Interviewer: The target is a DUF7507 domain-containing protein from Pedobacter sp. R20-19, possibly just one domain of it.

Target sequence: NPATPACPTCTITPLPSSPAIRLTKTGSFADANNNGKAEVGETINYTFKVENTGNVTVTDLNITDTKVTIVGGPITLAPGATDNSTFTAAYTITQTDVDAGRVDNLATATGKDPKGNPVSDDSESGNPADPN

Starting design, a 67-residue minibinder: QSLEDLFLEGYSPEERPILRFGFSIMKRIIPLLQSDSEADRARGVRNFDALMKQLREQFDQLAKNQQ

Folding the sequences together gives this model.
Amino acid sequence: NPATPACPTCTITPLPSSPAIRLTKTGSFADANNNGKAEVGETINYTFKVENTGNVTVTDLNITDTKVTIVGGPITLAPGATDNSTFTAAYTITQTDVDAGRVDNLATATGKDPKGNPVSDDSESGNPADPN
Amino acid sequence: QSLEDLFLEGYSPEERPILRFGFSIMKRIIPLLQSDSEADRARGVRNFDALMKQLREQFDQLAKNQQ
Repeated sequence: NPATPACPTCTITPLPSSPAIRLTKTGSFADANNNGKAEVGETINYTFKVENTGNVTVTDLNITDTKVTIVGGPITLAPGATDNSTFTAAYTITQTDVDAGRVDNLATATGKDPKGNPVSDDSESGNPADPN
Repeated sequence: QSLEDLFLEGYSPEERPILRFGFSIMKRIIPLLQSDSEADRARGVRNFDALMKQLREQFDQLAKNQQ
């Protein structure tokens, strides 16, 4: 065992480490004028659910997004814990979005396992509950 | 009717959601800024800066949309 601890006479049984997080992004319309059209200037409110689906604590957990600055964080999540409320963002719809008929953006959650190694998940890249 | 609602009546329908978002987030940031913990105050400052940047981005985009 190359990771010998400070107890040279101890038996070492390695414990498997499975760091993992899962990011879910939910958008809702703050339709201020309710005129039946998707319009430039309307706001989408984003909320985020982050789950620690692994068996180790994840620290320094933040969320970033390609289009918007996200408010909240950083947080620490114990194994199995979920955060539903810390991270939020809002996005104002542009003419380009209306012309395209959709708003696309990518959110990425990042954190660190107890050894300092990165842990991440994208809202689009590997989680079927979180497609964009 | 709350003071927030009365304040927002002076703004356009497009401006109100941006400001309402700002108010909702400030309610969570203020306790951090007022905390005895340096770590909490630092987190509060970081989140206040992020909120200001977010609000600026939304108002800039709203202004651009008027072209």

How does the binder sit?

Designer: Its second helix lies against the target's Ala30 and the strand from Thr88 to Ala90. Its third helix runs from the target's Thr69 to Pro74 loop, past Ala90 and Thr92, to Val40. Every structure and binding effect here is a computed prediction, not a measurement.

Interviewer: The binder's Ile18 grazes the target's Thr43 and Thr92, and its Gln58 rests on Ala90. Do Ile18Met and Gln58Glu together improve affinity?

Designer: No, predicted affinity drops, and no reliable pose emerges. A charge beside the nonpolar Ala90 may be costly, but either substitution could be responsible.

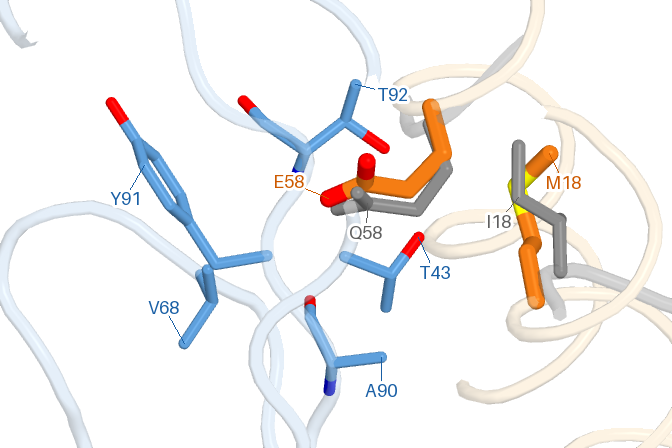
Gln58Glu and Ile18Met overlaid on the earlier pose near Thr43, Ala90 and Thr92, with old side chains gray, new ones orange and target residues blue. The close-ups each come from a single predicted structure, whose polar contacts are dashed; the description keeps to bonds found in a majority of the models.

Interviewer: Ile18Gln comes with Asn65Gln, where the binder's asparagine touches Val40 and hydrogen-bonds to the backbone of Ile93. What is the consequence?

Designer: Reduced binding is predicted, again without a dependable pose. The longer Gln65 might miss that backbone bond, or Gln18 might weaken the binder's own packing.

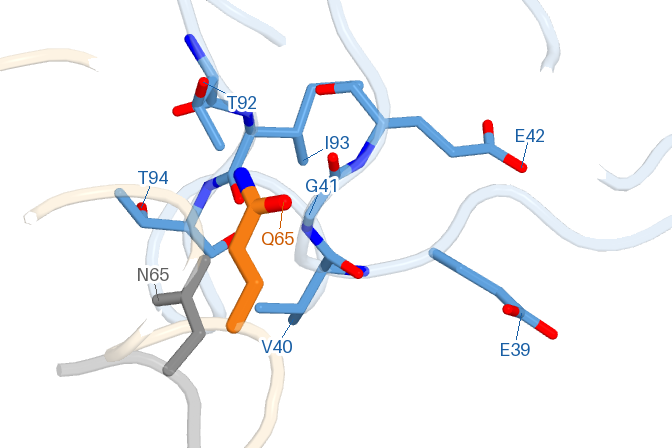
Asn65Gln overlaid on the earlier pose near the target's Val40 and Ile93.

Interviewer: In the second helix, Ile25 contacts the target's Val71 and Thr88. Which way does Ile25Val push binding?

Designer: Sharply upward in the prediction, making this the running best. Val25 keeps only Val71. The binder's Gln54 now reaches Val71 too, while its Arg28 loses a bond to the Ser85 backbone. Removing one carbon may let the helices settle better around Val71.

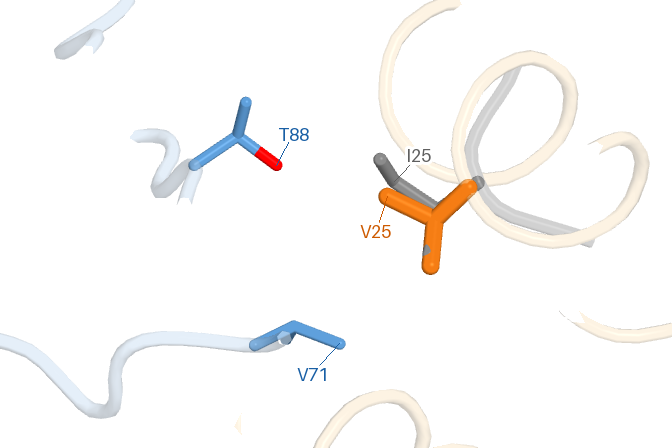
Ile25Val with the target's Val71 and Thr88.

Interviewer: Leu51, in the third helix, also leans on Val71. Up, down or flat after Leu51Gln?

Designer: Far down, by prediction, with no convincing placement. A polar amide is probably a poor partner for valine, which offers it no side-chain hydrogen bond.

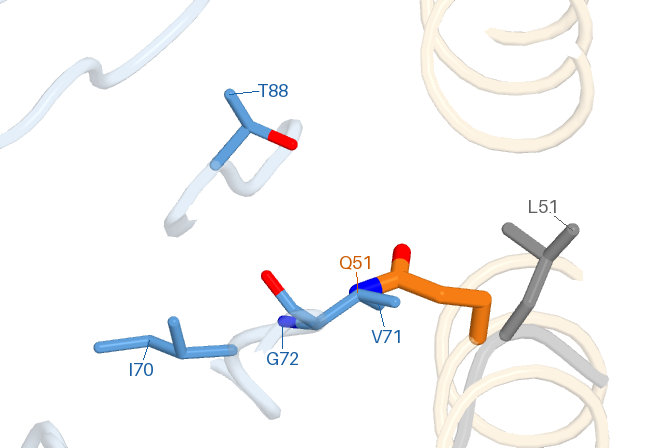
Leu51Gln overlaid on the earlier pose near the target's Val71.

Interviewer: Leu51Phe is paired with Gln54Asp. The binder's Gln54 touches Thr69, Val71 and Ala90, bonding to the Ala90 backbone. Is the target held more firmly than by the running best?

Designer: No, much less firmly as modelled, and the pose is uncertain. The ring could crowd Val71, or the aspartate could bury a charge; the two can't be separated.

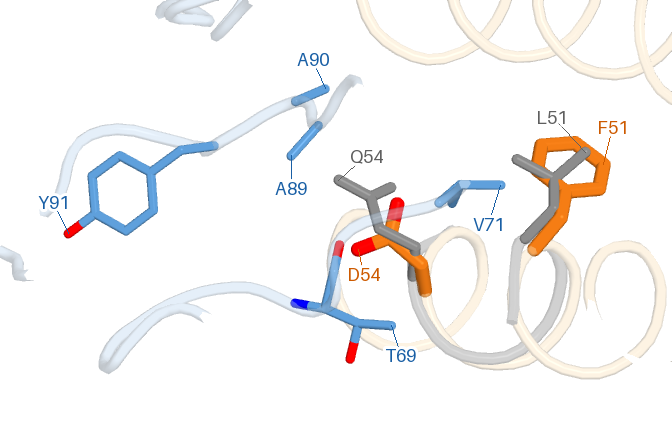
Gln54Asp and Leu51Phe overlaid on the earlier pose near the target's Thr69, Val71 and Ala90.

Interviewer: Pro17, in the second helix, rests on the target's Thr43. Does Pro17Lys improve affinity?

Designer: No, computed affinity falls, although Lys17 keeps Thr43, adds Ala30 and Asp31, and forms a salt bridge with Glu42. The contacts don't explain it. Perhaps proline's rigidity is worth more than an exposed ion pair.

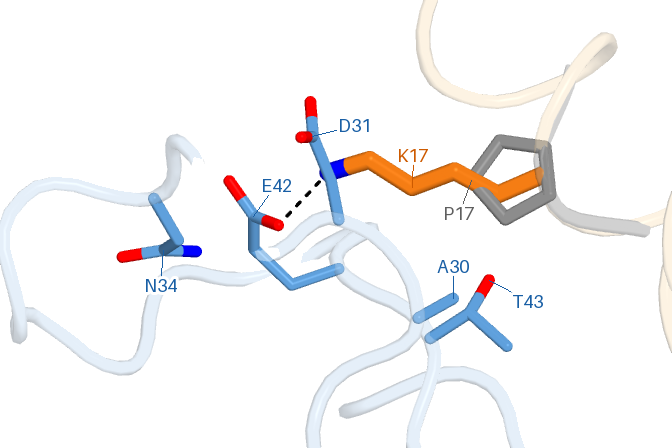
Pro17Lys with the target's Ala30, Asp31, Glu42 and Thr43.

Interviewer: The binder's Arg43 lies along Gly73 and Pro74 and bonds to the Pro74 backbone. What follows from Arg43Ser?

Designer: Weaker predicted binding. Ser43 makes no lasting contact with the target, presumably being too short to reach that loop.

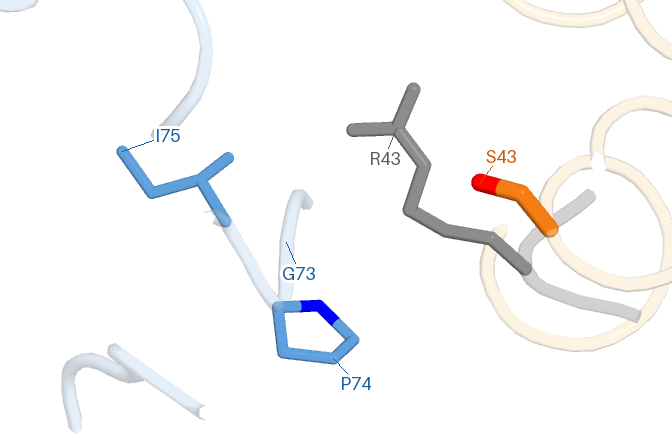
Arg43Ser with the target's Gly73 and Pro74.

Interviewer: Back at the binder's Gln54, against Thr69, Val71 and Ala90, where does Gln54Thr send binding?

Designer: It stays about put in the prediction, so glutamine remains. Thr54 trades those contacts for a bond to the Thr69 backbone. The binder's Phe21 gains Val71 as its Leu51 loses it, so the changes may cancel.

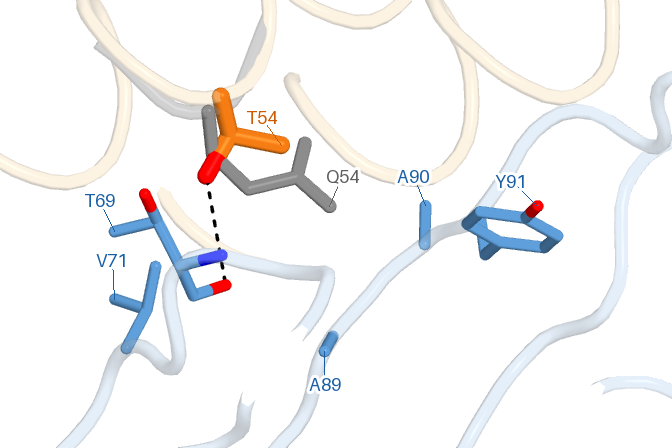
Gln54Thr with the target's Thr69, Val71 and Ala90.

Interviewer: Phe21, in the second helix, covers the target's Thr88, Ala89 and Ala90. Up, down or flat with Phe21Lys?

Designer: Steeply down, as computed, with no trustworthy pose. Those small, uncharged residues likely suit a flat ring and offer nothing to offset lysine's charge.

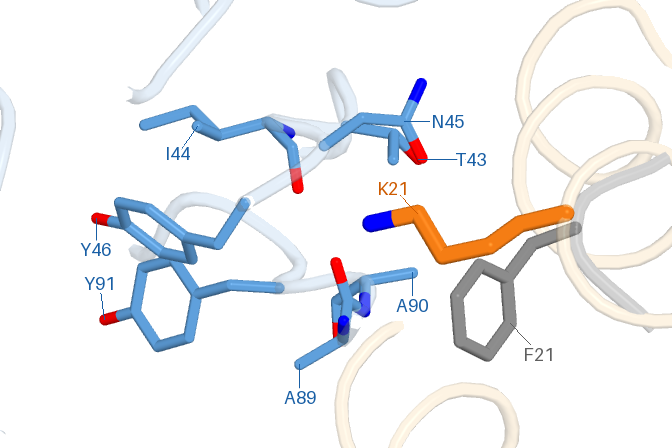
Phe21Lys overlaid on the earlier pose near the target's Ala89 and Ala90.

Interviewer: Gln54Ala removes the amide that bonds to the target's Ala90. Is the grip firmer?

Designer: Yes, firmer by prediction, and this becomes the running best. Ala54 touches only Thr69, and the binder's Gln61 gains a bond to the Thr92 backbone. Alanine is small and favors helices, so it may seat this helix better, an advantage the branched threonine would lack.

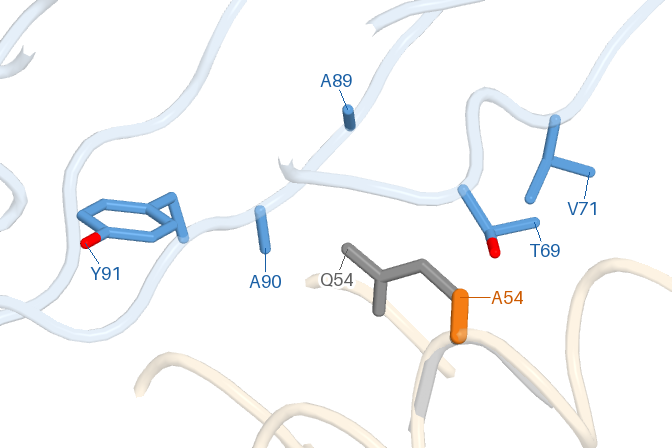
Gln54Ala with the target's Thr69, Val71 and Ala90.

Interviewer: The binder's Arg46 bonds to Asn62 and the Gly73 backbone and touches Pro74. Does Arg46Asn raise affinity?

Designer: No, predicted affinity is steady, and arginine stays. Asn46 has no persistent target contact, which suggests that those bonds contribute little, perhaps because water competes for them.

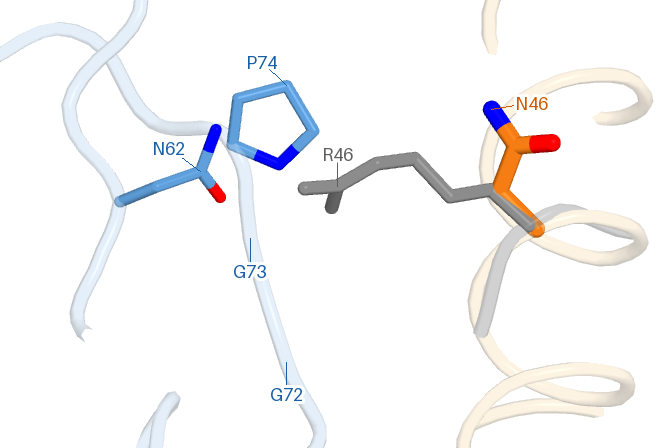
Arg46Asn with the target's Asn62, Gly73 and Pro74.

Interviewer: What does Phe21Trp do to the binder's ring over Thr88, Ala89 and Ala90?

Designer: Predicted binding is essentially unaltered, so it isn't adopted here. Trp21 keeps those contacts, reaches Val71 and hydrogen-bonds to Thr88. The binder's Arg28 swaps Thr88 for the Ser85 backbone, its Gln58 backbone bonds to Thr92, and its Arg43 loses the Pro74 bond. Gains and losses seem to balance.

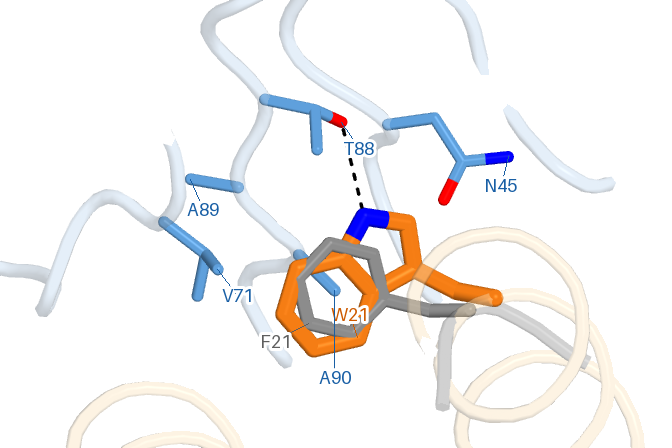
Phe21Trp with the target's Val71, Thr88, Ala89 and Ala90.

Interviewer: Glu14, in a binder loop, touches the target's Gly41. Which way does Glu14Phe move binding?

Designer: Hardly anywhere, as modelled, and glutamate stays. Phe14 touches Gly41 and Glu42, while the binder's Gln61 loses its Thr92 backbone bond. Those target residues probably give a ring little greasy surface to cover.

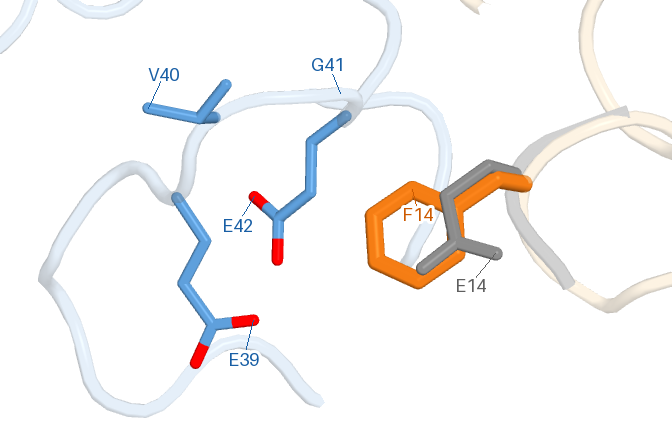
Glu14Phe with the target's Gly41 and Glu42.

Interviewer: The binder's Asn47 sits on Val71 and Gly72 and bonds to the backbones of Gly72 and Gly73. Up, down or flat for Asn47Glu?

Designer: Down, in the prediction. Glu47 merely touches Gly72, and the binder's Arg43 and Arg46 lose contacts with Gly73 and Pro74, although its Arg28 and Gln58 gain bonds. Asparagine both donates and accepts hydrogen bonds, whereas the longer glutamate only accepts, which likely fits this exposed backbone less well.

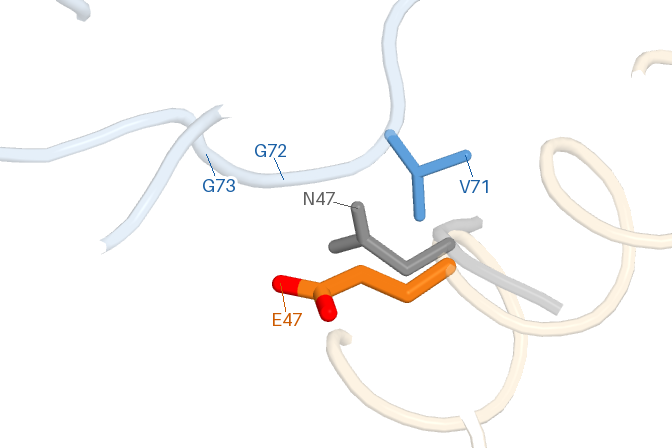
Asn47Glu with the target's Val71, Gly72 and Gly73.

Interviewer: Phe21Trp returns over the Thr88 strand with Asn65Val, replacing the asparagine that meets Val40 and the Ile93 backbone. Is the target bound more firmly?

Designer: Yes, it is predicted to be, and both enter the running best. Trp21 makes the contacts it made alone, with similar shifts around it, and the binder's Glu14 leaves Gly41. Val65 gives up the backbone bond but nestles against Val40 and Thr94. Since tryptophan alone is neutral, I infer that this nonpolar packing helps, though it may need the tryptophan.

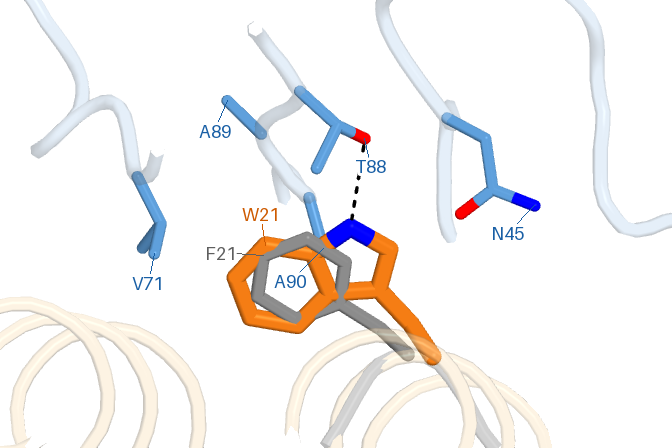
Phe21Trp with the target's Val71, Thr88, Ala89 and Ala90.

Interviewer: The binder's Ala54 rests on Thr69. Does Ala54Pro improve affinity?

Designer: No, expected affinity drops. Pro54 still touches Thr69 and the binder's Arg43 gains a bond to Gly72, but its Asn47 and Leu51 both lose Val71. Proline probably distorts the helix, so smallness alone isn't enough.

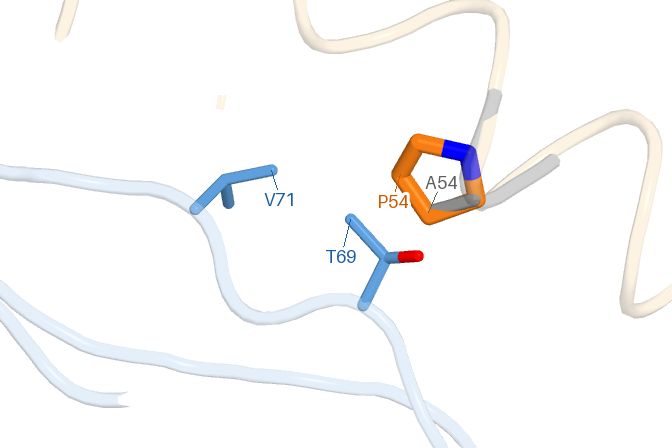
Ala54Pro with the target's Thr69 and Val71.

Interviewer: The binder's Val65 meets Val40 and Thr94. What is the effect of Val65Phe?

Designer: Reduced binding, as computed. Phe65 touches the same residues, so the contacts give no explanation. The spot may suit a compact side chain better.

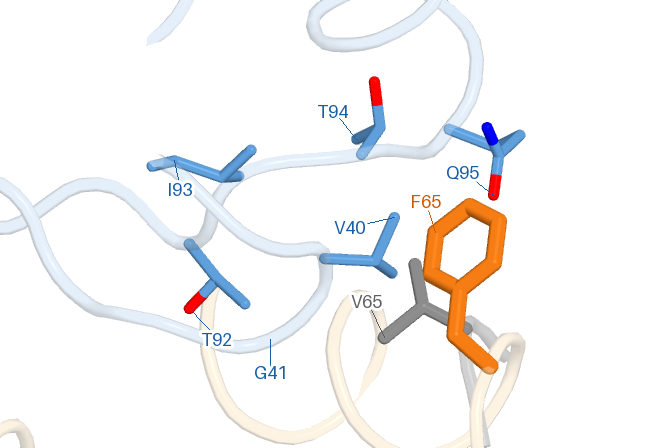
Val65Phe with the target's Val40 and Thr94.

Interviewer: The binder's Lys53 bonds to Thr69, and its Gln61 lies on Thr92 and Thr94, bonding to the Thr92 backbone. Where do Lys53Arg and Gln61Tyr push binding?

Designer: Downward, by prediction. Arg53 only brushes Thr69, while Tyr61 lies on Tyr91 and Thr92 and bonds to the Lys67 backbone instead. The binder's Arg43 gains backbone bonds, but its Leu51 loses Val71 and its Val65 loses Thr94. The helix may have shifted, through either substitution.

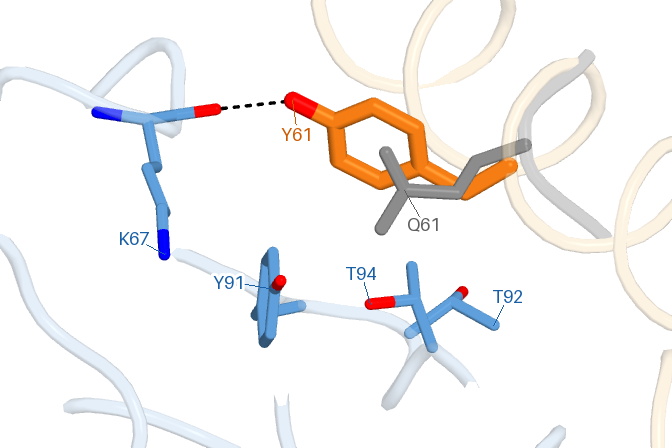
Gln61Tyr with the target's Lys67, Tyr91, Thr92 and Thr94.

Interviewer: Trp21Val replaces the ring spanning Val71 and Thr88 to Ala90, and Lys53Asp replaces the lysine bonded to Thr69. Up, down or flat?

Designer: Far down in the prediction, with no credible pose. Valine may leave the strand uncovered, and aspartate may fall short of Thr69; neither can be singled out.

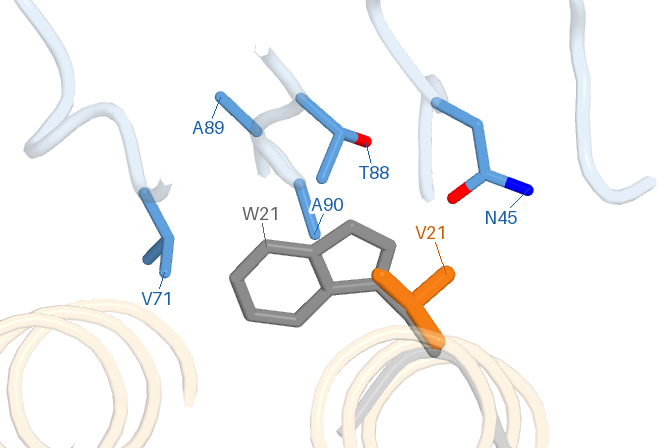
Trp21Val overlaid on the earlier pose near the target's Val71, Thr88, Ala89 and Ala90.

Interviewer: Which design is best overall?

Designer: The one carrying Ile25Val, Gln54Ala, Phe21Trp and Asn65Val. It is predicted to bind far better than the start, with a confidently modelled interface.

Final sequence: QSLEDLFLEGYSPEERPILRWGFSVMKRIIPLLQSDSEADRARGVRNFDALMKALREQFDQLAKVQQ

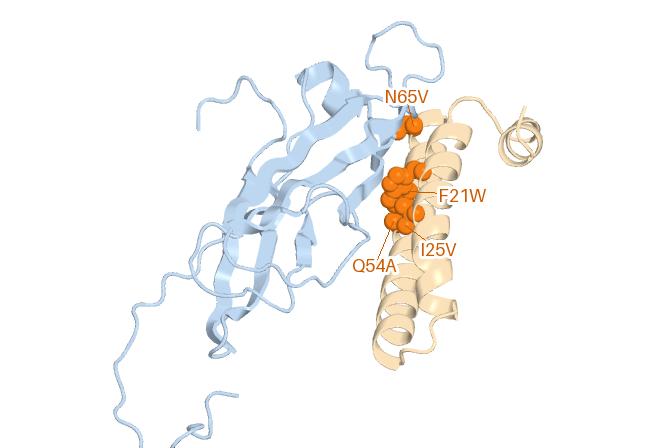
The final complex, with the target pale blue, the binder pale orange and side chains that differ from the start as orange spheres.

Interviewer: What does this target want from a binder?

Designer: The predictions favor well-fitted nonpolar cover of the target's Val71 and its Thr88 to Ala90 strand, with an aromatic ring at binder position 21, valine at 25 and leucine at 51. They favor Asn47 and the long Arg43 along the target's Gly72 to Pro74 loop, alanine at 54 beside Thr69, and a compact valine at 65 against Val40 and Thr94, at least alongside Trp21. Pro17 is worth keeping. So are Lys53, Gln58 and Gln61, more tentatively, since they change only in paired substitutions. Binder positions 14 and 46 look tolerant.

The predictions disfavor lysine at 21, glutamate at 47, glutamine at 51, proline at 54 and extra bulk at 65. Added contacts alone guarantee nothing, and the largest predicted gain comes from a slightly smaller side chain.